Reading an antibody interface on a plant NTF2 domain

A histidine on the target's first helix lay where both chains of the starting antibody met. The target was an NTF2 domain-containing protein from flowering plants (Mesangiospermae), possibly one domain of a larger protein, and the binder was an antibody Fv.

Target: MEEQVETVGKAFVDHYYHLFDNDRPSLTSLYQPMSMLSFEGQRLEGTENICNKLNQLPFGQCHHAISTIDAQPSSFPGGIMVFVSGSLQLPGQDYPLRFSQMFHLIPAAEGNFFIQNDIFRLNYG

Starting design: VH: EVQLQQSGPELVKPGASVKVSCKASGYTFTSNIIYWVKQSHGKSLEWIGYIVLFNGLTSYNQKFKGKATLTVDKSSSTAFMHLNSLTSEDSAVYYCARQGPGLFEYLLYWGQGTSVTVSS VL: DIVLTQSPASLAVSLGQRATISCKASQSVLLSYLFFLNWYQQKPGQPPKLLIYAATNRASAIPARFSGSGSGTDFTLNIHPVQEEDAATYYCQQSYDVPKTFGGGTKLEIK

In silico complex, binder last:
Amino acid sequence: MEEQVETVGKAFVDHYYHLFDNDRPSLTSLYQPMSMLSFEGQRLEGTENICNKLNQLPFGQCHHAISTIDAQPSSFPGGIMVFVSGSLQLPGQDYPLRFSQMFHLIPAAEGNFFIQNDIFRLNYG
Amino acid sequence: EVQLQQSGPELVKPGASVKVSCKASGYTFTSNIIYWVKQSHGKSLEWIGYIVLFNGLTSYNQKFKGKATLTVDKSSSTAFMHLNSLTSEDSAVYYCARQGPGLFEYLLYWGQGTSVTVSS
Amino acid sequence: DIVLTQSPASLAVSLGQRATISCKASQSVLLSYLFFLNWYQQKPGQPPKLLIYAATNRASAIPARFSGSGSGTDFTLNIHPVQEEDAATYYCQQSYDVPKTFGGGTKLEIK
């Protein structure tokens, strides 16, 4: 149902950024060997490459403030497309950075989901 | 099938150290994180920390910083927990565990436990 | 740290009756619309076994006689009808924040 897709999408977004900001190494639990990340145009495939990239980012103890969340069912059975916009506050910076991020979530066992596709962009103007 | 095989029981003297191993096998759609949990006799479970198998990144419960050190041998898919400066308070069963894959965080796969007894 | 307080510490229940176990969190374990609270069963000499995740969802192969519910910071595990193999200690666990924490446990005995 449409409401379940939006509910799962919102819960995923809140969980993802909670982990990113407070427990970044644990993000590895959300990716699989077939997962793909495009980070500012750099394409990475697989849990190890993606999580090493995310943990090596020079973000320090950052904070994601979410402005919008859109969720739709994808053409993959049970799949959910999620689009996020918001701001990213880095330590020692006076002004937050604007960002957009897309996730394609695929059903897993026990009613769970993993990230099939992940696209992150900083928004400049 | 996912399995976690822990090393056998340890009887040690106060002030000594012990190293507990946890070998992971049977990978499918599971997390690459090994969690460590302490259970003192007749008491509840305490989360010690975790280690990521492929890069060795760790997170510790502050209570166990300085007491426990987590390491990994990636080539053998084996995680290790080193406990130093043992006291009777460290006598417990220690479990390693793995999270199920995905959004919900629950410990699905557990090792059989390693009993550590500190006696003088 | 989020403290989970279980009650009762122990209970004895006749075969076929209902066992009700409470877990109270010292702060919300809600993220969006999902509660990050899990329930485990532990029999003597065995590791814990996952029963319920996200407050209400049964893990694979867990019988329907186990059910979870919750509101706010108060969560409940129900076992009905209680069977002989249900004699064990039950733990709630929150995965909302680090350090992850467990309740004190509730020992269920069959009388």

All structures were computed, and each binding change reflects a model's assessment of the interface, not a measurement. Binder residues are marked HC (heavy chain) or LC (light chain), and unmarked residues belong to the target. Numbering runs sequentially along each chain.

That histidine, His15, was contacted by CDR-H3 and CDR-L1. CDR-H3 also reached Ser29 and the strand bearing Asn112, while CDR-H2 covered Pro25, Thr28 and the helix around Cys51. Each variant was built on the current lead and compared with it.

The first variant combined HC Q99L and LC S32G, and the verdict was a predicted loss. HC Gln99 in CDR-H3 had hydrogen-bonded to Ser29, while LC Ser32 in CDR-L1 had bonded to Asp14 and rested against Ala11. Neither leucine nor glycine has a polar side chain, and both barely reached those partners. Either missing bond could have mattered, and the starting design stayed.

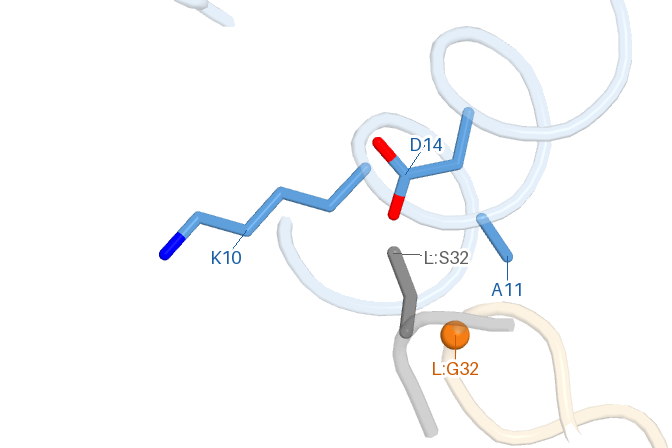
LC S32G near Lys10, Ala11 and Asp14, with the old side chain in gray, the new one in orange and target residues in blue. Here and below, any dashes link polar atoms that lie close in one sampled model; some don't hold up in repeat predictions, and the text doesn't count them.

HC G102L with HC Y106S, both in CDR-H3, seemed to hurt predicted binding. HC Gly102 had made a backbone-to-backbone hydrogen bond with Ser29. Leucine instead lay against Leu30, Asn112 and Phe113 and bonded to Asn112 through its backbone, suggesting that its bulk shifted the loop. HC Ser106 kept neither of the tyrosine's contacts, with Glu110 and Asn112. The pair was dropped.

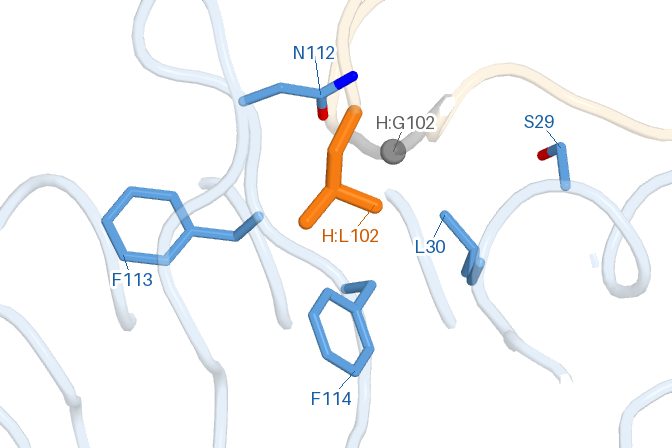
HC G102L among Ser29, Leu30, Asn112 and Phe113.

In a word, the prediction for HC L103M with LC F36Y was better. HC Met103 kept the leucine's backbone bonds and its contact with Phe12, but traded packing on His15 for Ala11 and Phe113. An unbranched, flexible side chain may have fitted this hydrophobic patch more easily. In CDR-L1, LC Tyr36 retained the ring contact with His15 and added a hydrogen bond, while HC Glu105 lost its own bond there. The pair entered the current lead together.

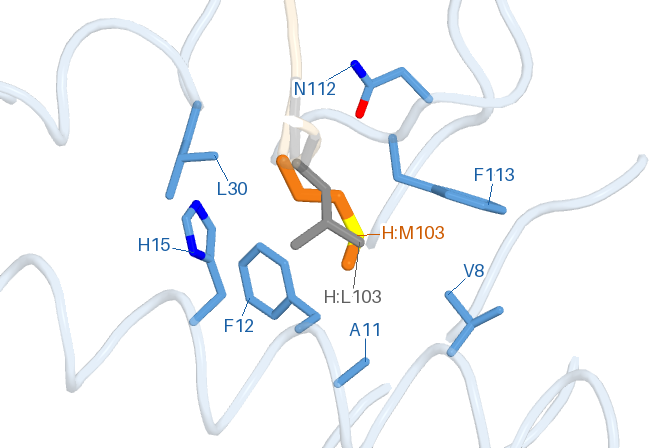
HC L103M with Ala11, Phe12, His15, Asn112 and Phe113.

For HC G102T with LC V98Y, the computed verdict was a loss. Threonine touched Ser29 and Leu30 but, like leucine before it, gave up the backbone bond to Ser29. Next door, HC Met103 came away from Phe113. LC Val98 in CDR-L3 had only grazed Asp23, and tyrosine found no stable partner. The variant was set aside, adding to the suspicion that HC position 102 had little room for a side chain.

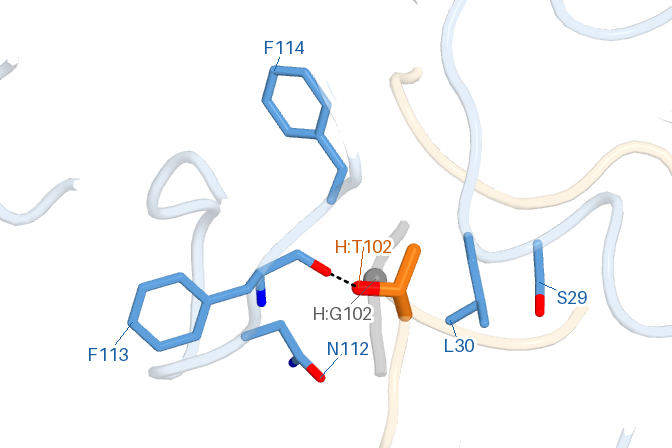
HC G102T beside Ser29, Leu30, Asn112 and Phe113.

HC Y106L with LC Y36N looked neutral for predicted binding. HC Leu106 exchanged the tyrosine's hydrogen bond to Asn112 for packing against Glu110, and the shorter LC Asn36 let go of His15. Elsewhere, HC Tyr50 regained a bond to the Ser26 backbone and LC Ser32 settled against Ala11, perhaps compensating. The current lead stayed, though neither tyrosine appeared indispensable.

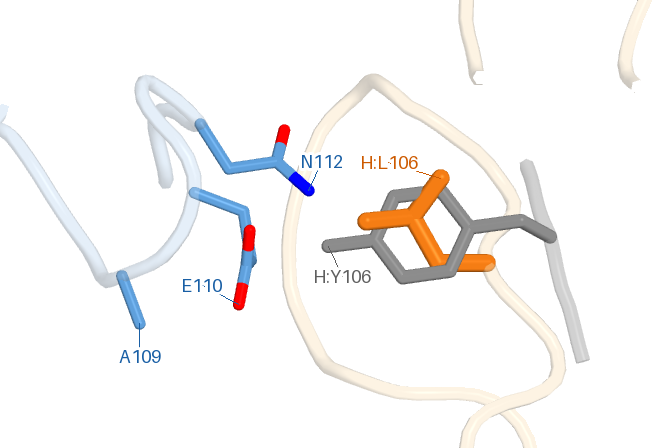
HC Y106L near Ala109, Glu110 and Asn112.

HC M103L with HC F104Y was, in a word, worse in the model. The restored leucine again favored His15 over Phe113. HC Tyr104 kept the phenylalanine's contacts with Asn112 and also touched Gly111, but its hydroxyl found no partner. Because LC Tyr36 was still present, the result hinted that methionine had contributed to the earlier gain, although the second substitution prevented a clean test. Neither was kept.

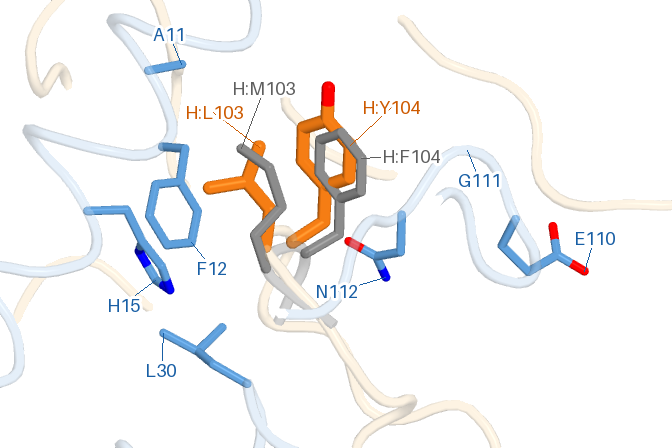
HC M103L and HC F104Y with Ala11, Phe12, His15, Gly111 and Asn112.

The verdict on LC Y36L with LC Y53R was a predicted loss. LC Leu36 no longer held His15. LC Arg53, in the framework, preserved the tyrosine's packing on Glu110 and its bond to that residue's backbone, and added a salt bridge. However, HC Gly102 lost its bond to Ser29 and HC Phe104 its bond to Asn112. The new charge pair may not have repaid a disturbed CDR-H3, and the variant was discarded.

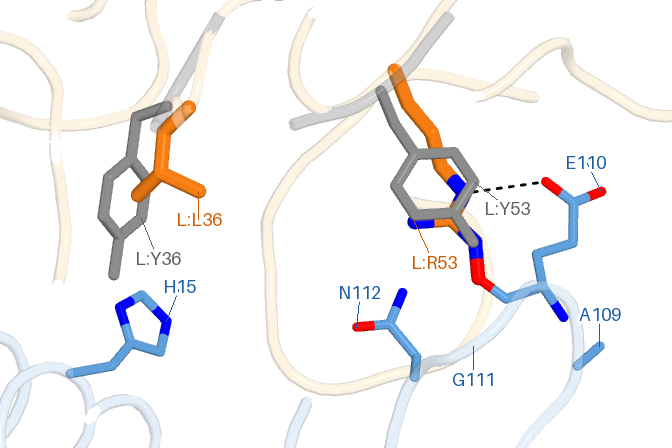
LC Y53R and LC Y36L with His15, Glu110 and Asn112.

LC S32K with LC A59T seemed to leave predicted binding about the same. Lysine might have paired with Asp14, but it only brushed that residue, as the serine did in the current lead. In CDR-L2, LC Thr59 remained as marginal to Glu110 as alanine had been, although LC Ser60 gained a bond there. Proximity to an opposite charge had not produced a salt bridge, and the current lead stood.

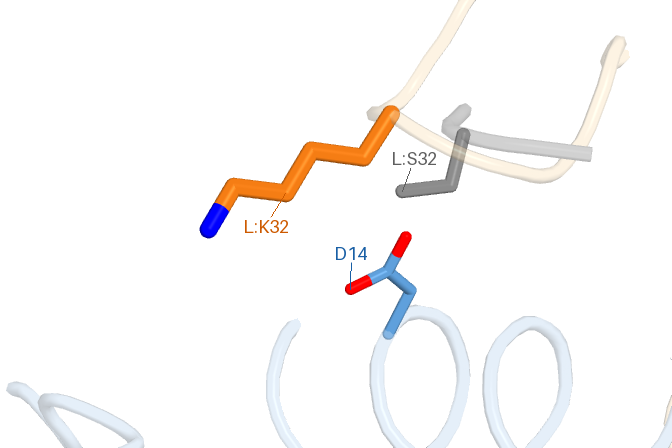
LC S32K next to Asp14.

One word for the modelled effect of HC F29K with HC F104Q would be neutral. In CDR-H1, HC Lys29 kept the backbone bond to Gln32 but lost the phenylalanine's packing on Gln32 and Pro33. HC Gln104 scarcely touched Asn112, and HC Gly102 lost its bond to Ser29. Neither substitution was adopted, but the small net effect suggested that both aromatic rings were replaceable.

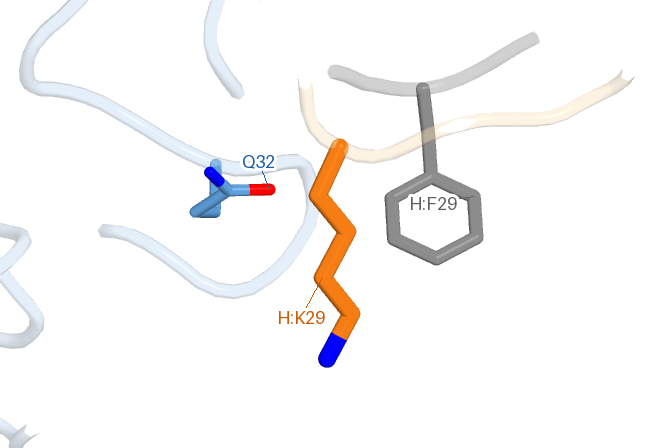
HC F29K near Gln32, with the old binder laid onto the new pose.

HC F29S with LC L34I drew a verdict of predicted gain. HC Ser29 all but withdrew from Gln32, while LC Ile34 in CDR-L1 packed against Ala11, which leucine had barely reached. LC Ser32 also closed on Ala11, and LC Leu31 and HC Met103 on His15, although the methionine left Phe113. A snugger fit along the first helix was a plausible reason, but the two effects could not be separated. This became the current lead.

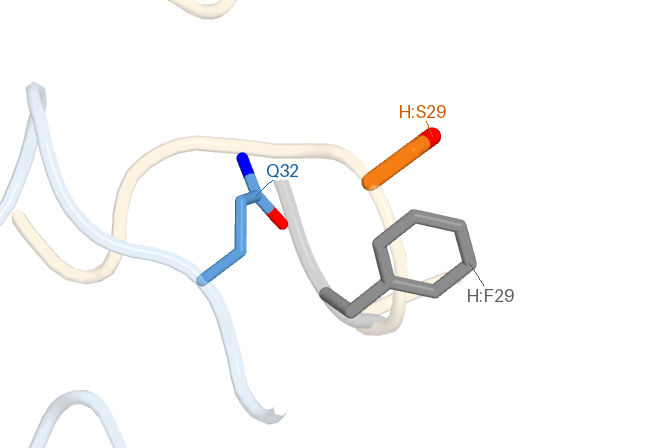
HC F29S near Gln32, with the old binder laid onto the new pose.

HC S31R with LC Y53I appeared to weaken predicted binding. In CDR-H1, the long HC Arg31 reached the backbone of Ser29, a residue the serine had only skimmed, while HC Gly102 lost its bond to Ser29. LC Ile53 had no polar group to replace the tyrosine's bond to the Glu110 backbone. The one new bond apparently did not cover these losses, and the pair was dropped.

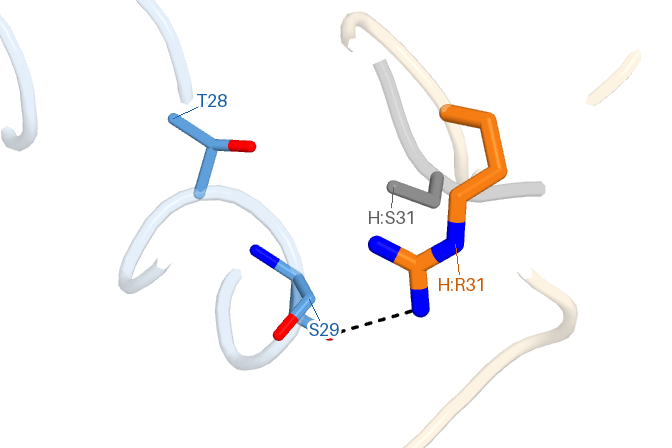
HC S31R beside Thr28 and Ser29.

Summed up in a word, HC F54Y with LC Y96S was predicted to be worse. HC Phe54 in CDR-H2 had nestled among Thr28, Glu48, Cys51 and Asn52. Tyrosine gained a hydrogen bond to Thr28 but left Cys51 and Asn52, as though its hydroxyl had drawn the ring aside. In CDR-L3, LC Ser96 lost the packing and backbone bond that tyrosine had made with His18. The current lead was retained.

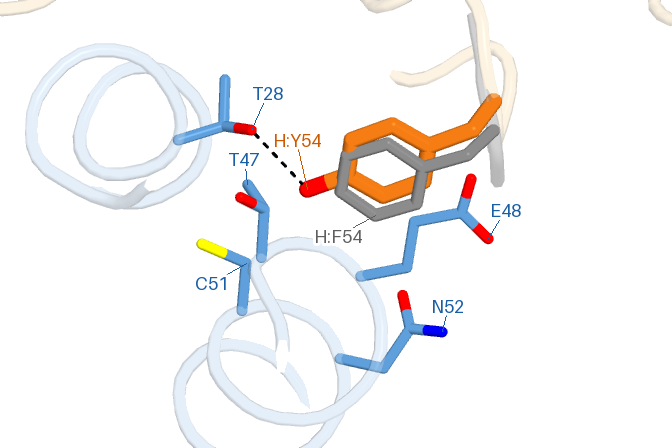
HC F54Y among Thr28, Thr47, Glu48, Cys51 and Asn52.

For HC V52A with LC Y53N, the verdict was a large predicted loss. In CDR-H2, alanine gave up the valine's contact with Pro25, and LC Asn53 was apparently too short to bond to the Glu110 backbone. These modest contact changes did not fully explain the size of the drop. Both substitutions were left behind.

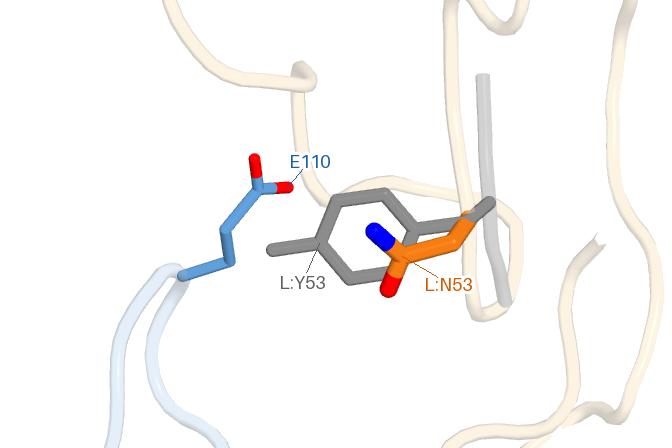
LC Y53N near Glu110.

HC N32D with LC Y96D seemed neutral for computed binding and was not carried forward. HC Asp32 in CDR-H1 lost the asparagine's bond to Thr28, LC Asp96 barely reached His18, and LC Tyr36 lost its bond to His15. New contacts from HC Tyr50 to Ser26 and from HC Met103 to Phe113 may have offset this. Since the His18 contacts were spared so cheaply here, HC F54Y became the likelier cause of the earlier loss with LC Y96S.

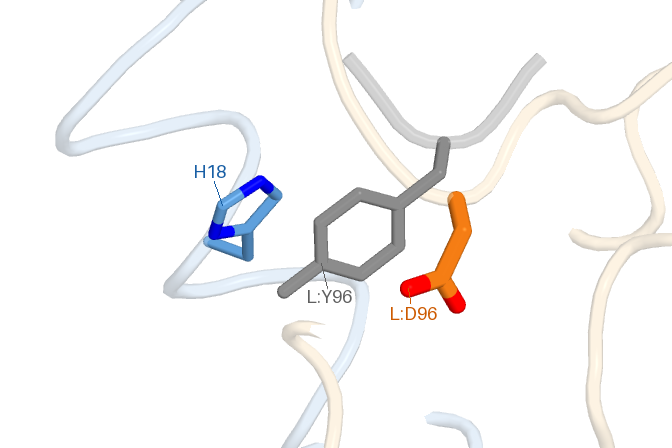
LC Y96D next to His18.

The short description of HC N32L with LC S32V was much worse, by prediction. HC Leu32 lost contact with Thr28, and LC Val32 stayed against Asp14 but left Ala11. HC Met103 and LC Leu31 also slipped off His15. Aspartate and lysine had been tolerated at these respective positions, so the trouble may have been placing hydrophobic side chains in polar surroundings. The variant was rejected.

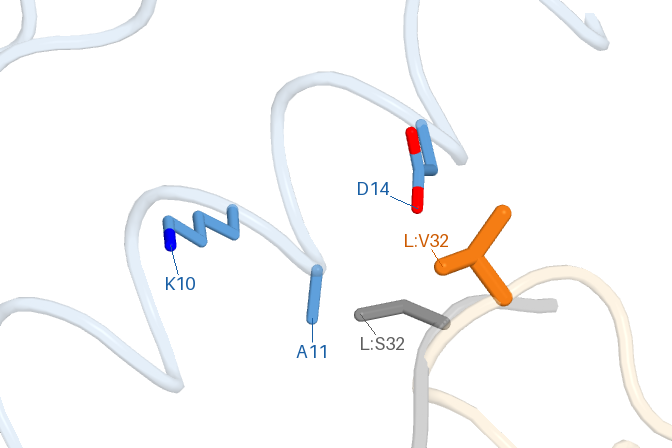
LC S32V with Lys10, Ala11 and Asp14.

HC N32D with HC V52Y received the verdict of a large computed loss. HC Asp32 again lost the bond to Thr28. HC Tyr52 left Pro25 to pack against and bond with Thr28, while HC Phe54 lost its contact with that threonine. Because HC N32D had appeared in a neutral variant, crowding by the tyrosine was the likelier explanation. The current lead was unchanged.

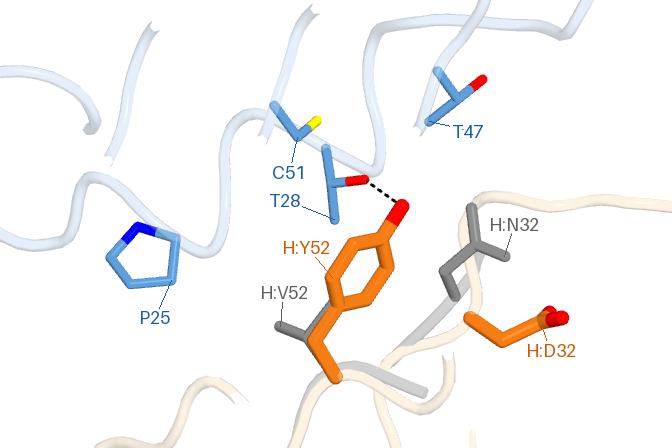
HC V52Y and HC N32D with Pro25, Thr28, Thr47 and Cys51.

HC G100R with HC P101G seemed to help predicted binding. In CDR-H3, HC Arg100 came lightly against Glu110 and Asn112, where glycine had made no stable contact, and HC Gly101 kept the proline's backbone bond to Asn112. HC Tyr106 gained a bond to Glu110 and HC Tyr50 one to Ser26, while HC Phe104 lost its bond to Asn112 and HC Val52 left Pro25. Removing proline may have let the loop resettle, and arginine may have suited the nearby negative charge, though no salt bridge appeared. Both were kept.

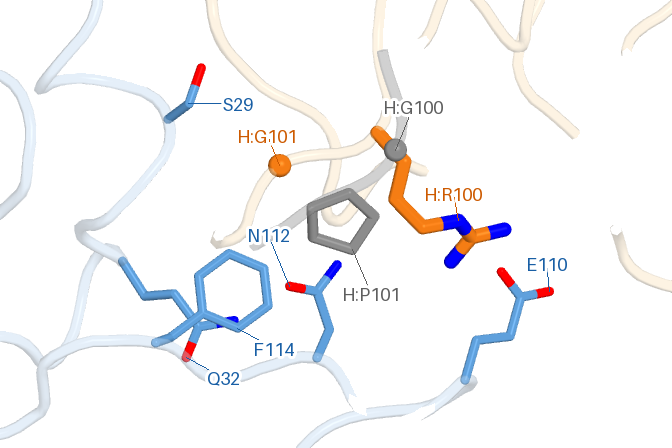
HC P101G and HC G100R with Ser29, Glu110, Asn112 and Phe114.

That variant was the best overall, with a confidently modelled interface and far better predicted binding than the start. It carried HC F29S, G100R, P101G and L103M, together with LC L34I and F36Y.

Final design: VH: EVQLQQSGPELVKPGASVKVSCKASGYTSTSNIIYWVKQSHGKSLEWIGYIVLFNGLTSYNQKFKGKATLTVDKSSSTAFMHLNSLTSEDSAVYYCARQRGGMFEYLLYWGQGTSVTVSS VL: DIVLTQSPASLAVSLGQRATISCKASQSVLLSYIFYLNWYQQKPGQPPKLLIYAATNRASAIPARFSGSGSGTDFTLNIHPVQEEDAATYYCQQSYDVPKTFGGGTKLEIK

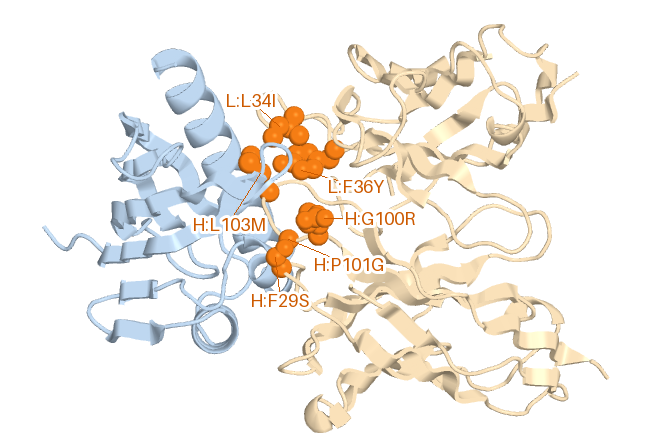
The whole final complex, with the target in pale blue, the binder in pale orange and side chains that differ from the start as orange spheres.

The predictions favored a CDR-H3 that bonded through its backbone to Ser29, Asn112 and His15, with glycine at HC 102 and methionine at HC 103 against Ala11, Phe12 and Phe113. HC Gln99 supplied another bond to Ser29. Along the first helix, they favored close packing from CDR-L1, a polar residue at LC 32, and a tyrosine at LC 36 bonding to His15, though that bond could be spared. At the edges, they favored the medium-sized HC Val52, the plain aromatic ring of HC Phe54 between Thr28 and Cys51, and LC Tyr53 reaching the Glu110 backbone. Aromatic rings at HC 29, HC 104 and LC 96 seemed less important.

Since substitutions always came in pairs, these preferences remained inferences. The predictions argued against adding a side chain at HC 102, shrinking or enlarging HC Val52, replacing LC Tyr53, or making position 32 of either chain hydrophobic. They also gave little reason to chase a new hydrogen bond or salt bridge at the expense of the surrounding fit.